# Reading a nanobody interface, substitution by substitution

We begin with a nanobody modelled against a response regulator transcription factor from Ignavibacteria. It sits with CDR2, CDR3 and part of its framework against a largely helical surface.

Here is the target: MRSLKILIADDYEPFRIELAEFLKSQEGFEVSAQVRDGLEAIALIPVLRPDIVLMDIGMPRLNGIEAARKIKEEFPHTKIVFVTVHEDVTYKAMAEMLHVDSYVCKSSLKQDLPKVLSEIKAGLLTNAD

And here is our starting binder: QVQLVETGGGLVQAGGSLRLSCATSGFTFSRYIMGWYRQAPGKERELVASIFPDGTALYADSVKGRFTISRDNAKNTISLEMNSLKPDDTAVYYCNIVKNSLRGGGNWGQGTQVTVSS

Folding the sequences together gives this model.
């Protein structure tokens, strides 16, 4: 089974680098790209065909809410996980309304993200017609 | 300055309907995702419906199928048509920009009271 490909979209470079390094320790996943905003993420999805997009909400040019809507419309099989500092009930409500696959706070990332990724991996491996 | 004026609330019996309206000024309305929020006594304000600049609407599960959000970019207004109202819909209703980023806060209108009796 090949590793699942992850695209990281976050405008804060130190976090992107730290997250990519953390993901190296997670079996079955690889980071295929890191981008700074939602427009770059959307442009790269058809080229890189990531299985999962880890996306921050507060990105420049095209924010994560707008990016997630476009991705769900154009690439409905791409899994989206929001990874953000934000505990705003409005942003969580928007994520639920958009049916993104998960929402993870950066403050609990090391505890929560591995569980979310494992659940997504299990769902993708058990797909049956 | 940003101004938001909600109208159309009132007292209705369960199963009834209301139409809320929101007049806005002081910002480029057509560029923003707009939303209707509600706040019941003792609870946090919650987003129940949102509408993108292109008219795409999204709803909380609790109101989906009963509420319809719409916008008029020429008049800088949004509306919320509420049907099949339930006592649990009782709240003060507010409109605002659906904010993205850490720019919390901002201006809120006075809201409009919706009361649904059994």

Numbering runs sequentially along each chain, without an antibody scheme. The target's M94 lies at the centre, surrounded by the binder's L47, S50, F52 and V98. Nearby, binder L58 covers target M97 and L98, while binder D54 and T56 make polar contacts with target R69. CDR3 also reaches the target's Y91 and H86.

Every structure and outcome I describe is a computational prediction, with nothing measured. We compare each candidate with the reference, the best design so far.

## S50E

Here's the takeaway for S50E: predicted binding deteriorates. The serine, in CDR2, rests against target M94. With glutamate the binder cannot be placed reliably, so we have no new contacts to inspect. My inference is that a charge is costly to bury beside a nonpolar methionine. We keep the starting design.

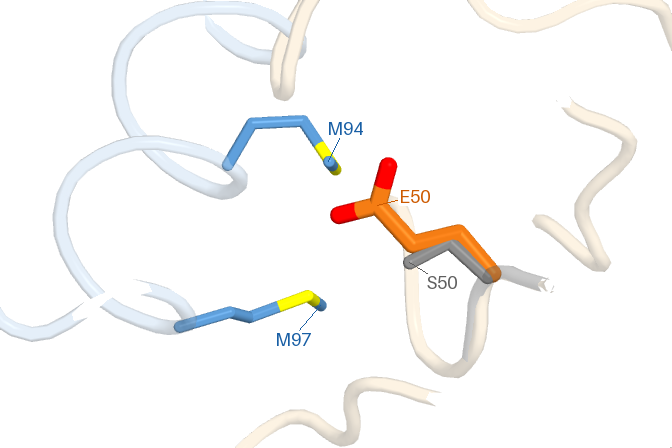
S50E laid onto the earlier pose, with the old side chain in gray, the new one in orange, and target M94 and M97 in blue. In every panel, a dashed line is a polar contact in that particular model; the description keeps to bonds found in a majority of the models.

## S50R

The S50R variant is one to drop; it is predicted to bind worse. Again we trade serine's contact with target M94 for an uncertain placement. Since both signs of charge fare badly, I suspect this patch disfavors charged side chains generally.

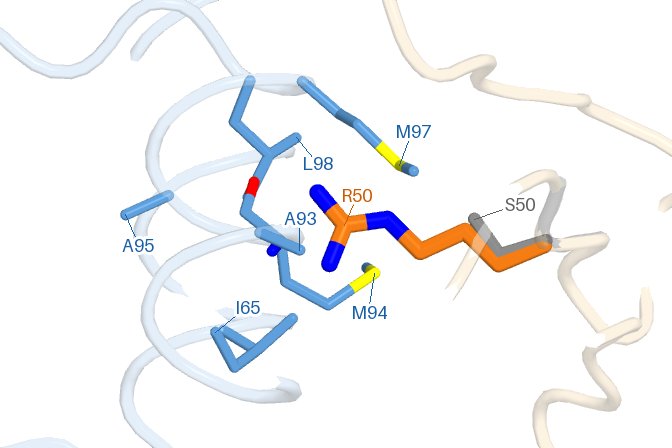
S50R laid onto the earlier pose, among target residues including I65, M94, M97 and L98.

## D54N

After D54N, the binder is expected to bind more loosely. This CDR2 aspartate forms a salt bridge with target R69. Asparagine has nearly the same shape without the charge, and it yields no dependable pose. That suggests the charge itself matters, and D54 stays.

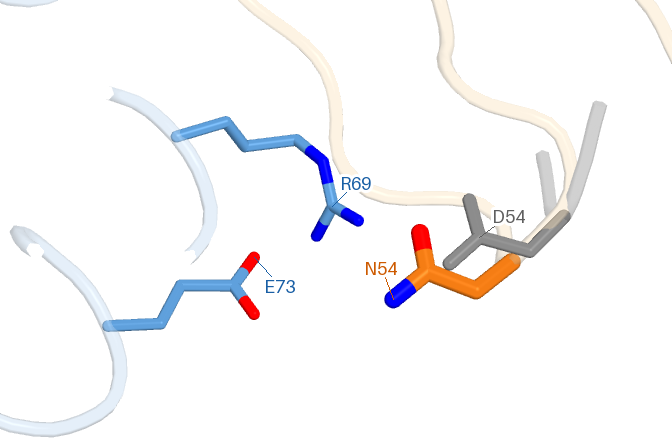
D54N beside target R69 and E73.

## F52L

Here's my read on F52L: probably a loss in predicted affinity. The phenylalanine in CDR2 spreads across target I65, E66, R69 and M94. With leucine, the binder's position is unresolved, perhaps because a smaller, branched side chain cannot cover the same surface. The starting design remains our reference.

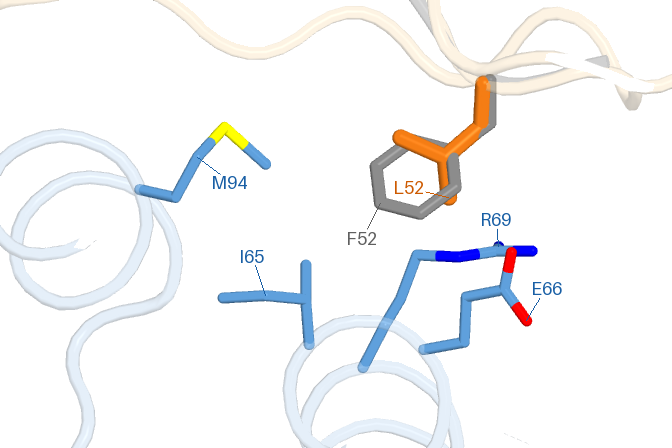
F52L laid onto the earlier pose, with target I65, E66, R69 and M94.

## V98N and K99I

Against the target, V98N with K99I makes for an essentially unchanged binder in the prediction. In CDR3, V98 leans on target M94, while K99 only grazes Y91. Afterwards, N98 brushes target Y91 and M94, and I99 brushes D88, T90 and Y91. Light new contacts might offset the lost packing, but we cannot separate the substitutions. Neither goes forward.

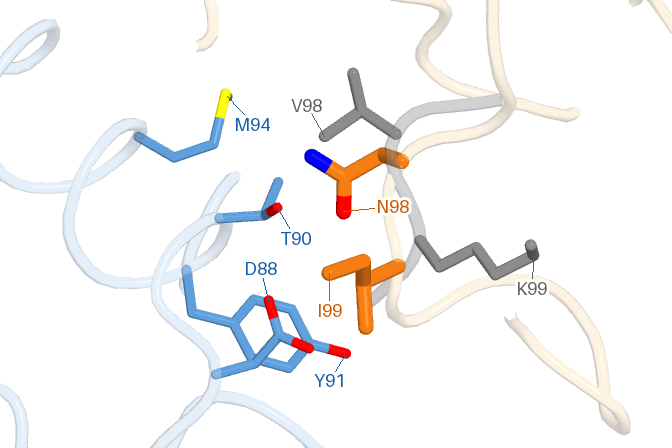
V98N and K99I with target D88, T90, Y91 and M94.

## S50F and G104P

The takeaway for S50F with G104P: computed binding improves. Where serine meets only target M94, phenylalanine extends to M97 and L98 as well, although the binder's L47 and F52 give up their contacts with M94. An aromatic ring plausibly suits this hydrophobic stretch of helix.

Position 104, in CDR3, makes no lasting target contact as either residue. Proline could still stiffen the loop, so the credit belongs to the pair. This candidate becomes the reference.

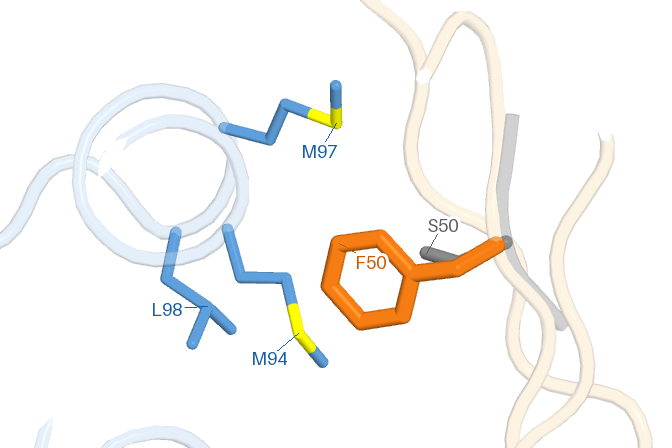
S50F with target M94, M97 and L98.

## F50L

We drop the F50L variant, which is modelled as binding worse. The ring's contacts with target M94, M97 and L98 give way to an unsettled pose. Leucine is hydrophobic too, so I infer that reach or shape also counts here.

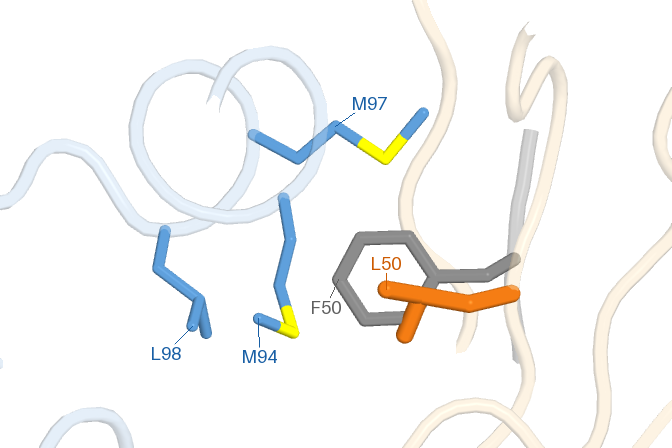
F50L with target M94, M97 and L98.

## T56Q and V98L

After T56Q and V98L, the binder is predicted to bind far more loosely. In the reference, T56 in CDR2 lies against target R69 and hydrogen-bonds to it, while V98 in CDR3 touches target M94. Both replacements are longer and might crowd the interface. With no trustworthy pose and two substitutions at once, we can't assign blame, and we discard both.

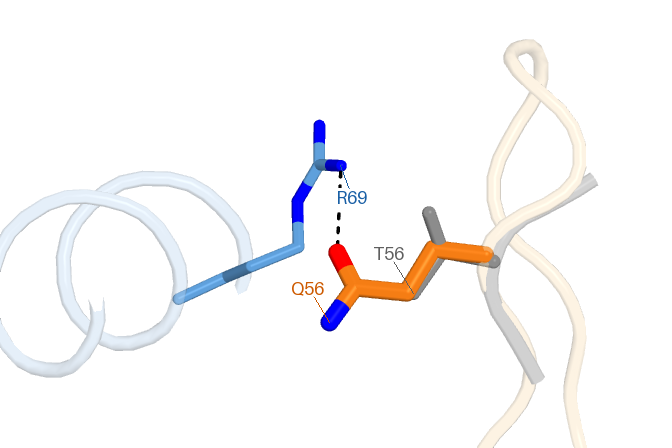
T56Q beside target R69.

## F50W

My read on F50W: probably a large loss in computed affinity. Phenylalanine fits against target M94, M97 and L98, whereas tryptophan leaves us without a credible placement. Its double ring may simply be too bulky for the space. The reference keeps F50.

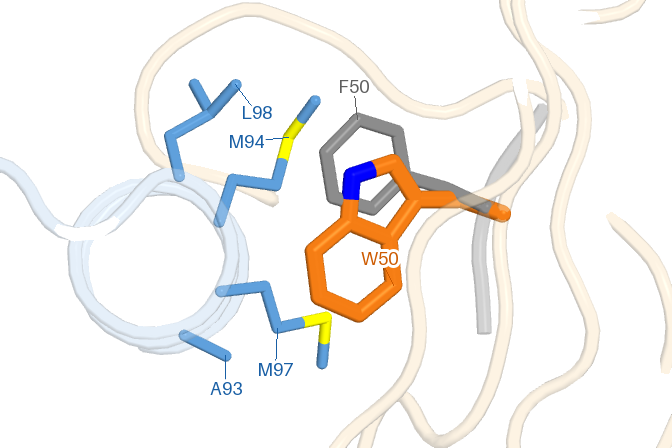
F50W laid onto the earlier pose, with target A93, M94, M97 and L98.

## F50M

Against the target, F50M makes for a binder of about the same predicted strength. Methionine reaches target M94, M97 and L98, just as the ring does. The pose shifts, though: binder E44 picks up target V89, binder L47 regains M94, and binder V98 loses it.

A long, flexible side chain may adapt where leucine and tryptophan cannot. With no clear gain, we stay with phenylalanine.

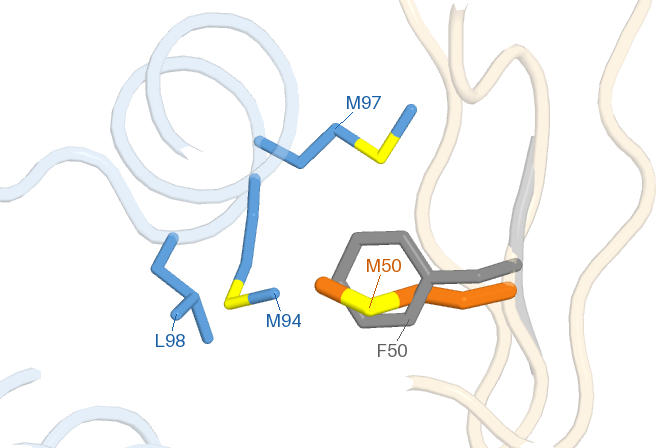
F50M with target M94, M97 and L98.

## D54Y

Here's the takeaway for D54Y: modelled binding deteriorates sharply. Tyrosine cannot make the salt bridge to target R69, and no reliable pose emerges. Like asparagine, it removes the negative charge, and its bulk may add a further penalty. We retain D54.

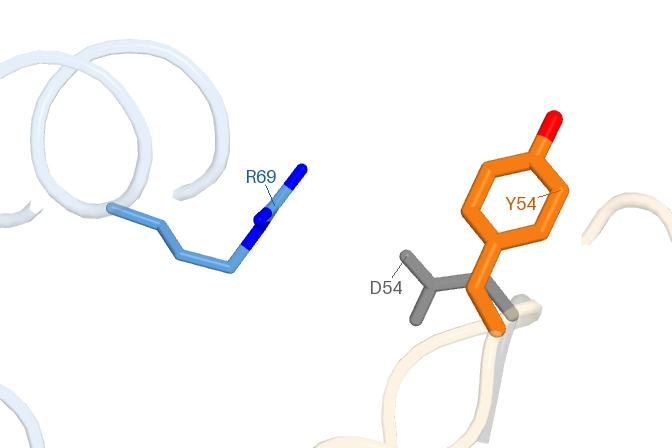
D54Y beside target R69.

## T56I

The T56I variant is a keeper, predicted to bind the target better. Isoleucine gives up threonine's hydrogen bond to target R69 but still lies against that residue. Meanwhile, binder F50 loses touch with target L98.

Those contacts don't explain a gain. One possibility is that isoleucine suits the nonpolar stem of the arginine, leaving its charged tip to binder D54. T56I joins the reference.

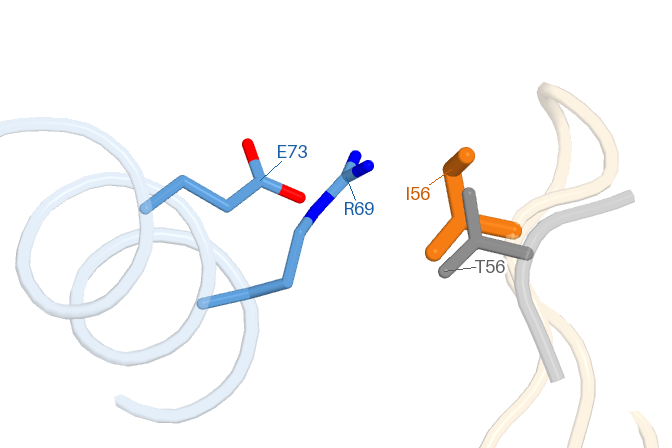
T56I with target R69 and E73.

## A57G and N100V

After A57G and N100V, the binder is expected to bind tighter. Binder N100, in CDR3, touches target Y91 in the starting design but has no stable contact in the current reference. Valine nestles against target I57, N63 and Y91, with a backbone hydrogen bond to Y91.

The binder's own position 57, in CDR2, has no consistent target contact before or after. A compact nonpolar valine is the tempting explanation, but glycine could help by freeing the backbone. We carry both forward.

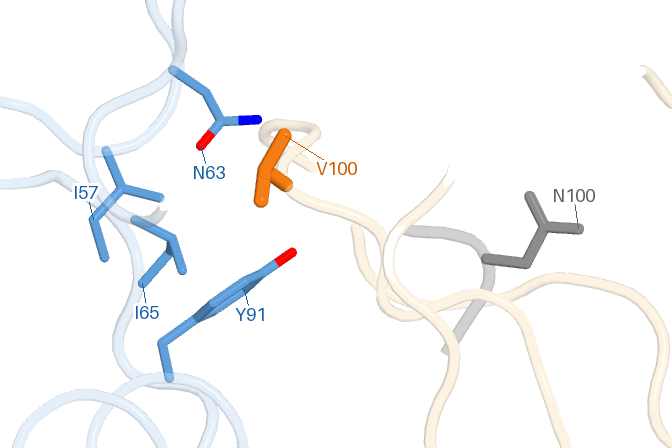
N100V, with the old binder laid onto the new pose, near target I57, N63, I65 and Y91.

## K99D

Here's my read on K99D: probably a gain in predicted affinity. In this reference, K99 in CDR3 makes a backbone hydrogen bond to target Y91, and aspartate keeps it. So the contacts offer no explanation. Reversing the charge might alter the local electrostatics or the loop's preferred shape. This candidate is our new reference.

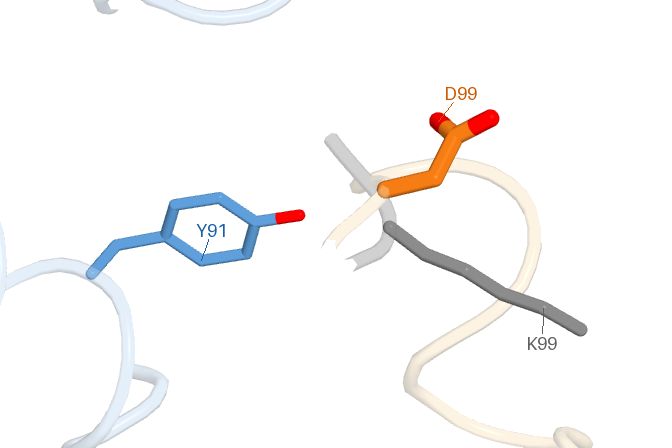
K99D beside target Y91.

## P53N and D99Y

Against the target, P53N with D99Y makes for a worse predicted binder. Position 53, in CDR2, only skims target E66 either way. At binder position 99, the backbone hydrogen bond disappears, and tyrosine makes just glancing contact with target N63 and Y91. Losing that bond could matter, as could losing proline's rigidity. We take neither substitution.

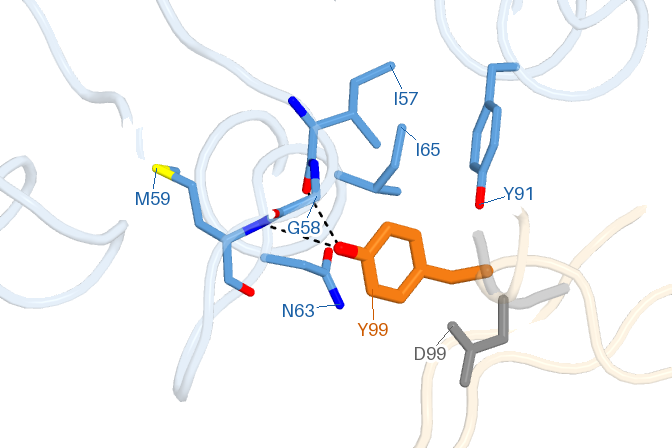
D99Y among target residues including I57, N63 and Y91.

## S50F, T56I, A57G, K99D, N100V and G104P together

The best design overall is the K99D candidate, with everything it inherits: QVQLVETGGGLVQAGGSLRLSCATSGFTFSRYIMGWYRQAPGKERELVAFIFPDGIGLYADSVKGRFTISRDNAKNTISLEMNSLKPDDTAVYYCNIVDVSLRPGGNWGQGTQVTVSS

It is predicted to bind far better than the starting design, although confidence in its modelled interface is moderate.

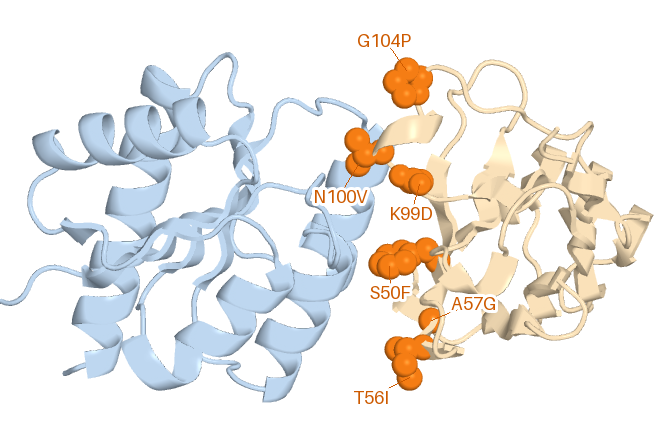
The whole final complex, with the target in pale blue, the binder in pale orange, and side chains that differ from the start as orange spheres.

So what does this target want? First, the predictions favor hydrophobic cover for its M94, M97 and L98. In the final model, binder F50 spans that patch, supported by I33, L47, L58 and V98. Position 50 seems to need a nonpolar side chain of suitable size and shape, with phenylalanine and methionine about equal.

Second, they favor surrounding target R69 with an aromatic ring at binder position 52, a negative charge at 54, and isoleucine over threonine at 56.

Third, in CDR3 they favor aspartate at 99, with its backbone hydrogen bond to target Y91. Binder V100, G57 and P104 have support only as parts of pairs. V100 also meets target H86 in the final model, a change from its earlier partners, so its exact role is uncertain.

Finally, the predictions argue against a charge, leucine or tryptophan at binder position 50, against shrinking 52 to leucine, and against neutralizing 54. They also disfavor T56Q with V98L and P53N with D99Y, each judged only as a pair.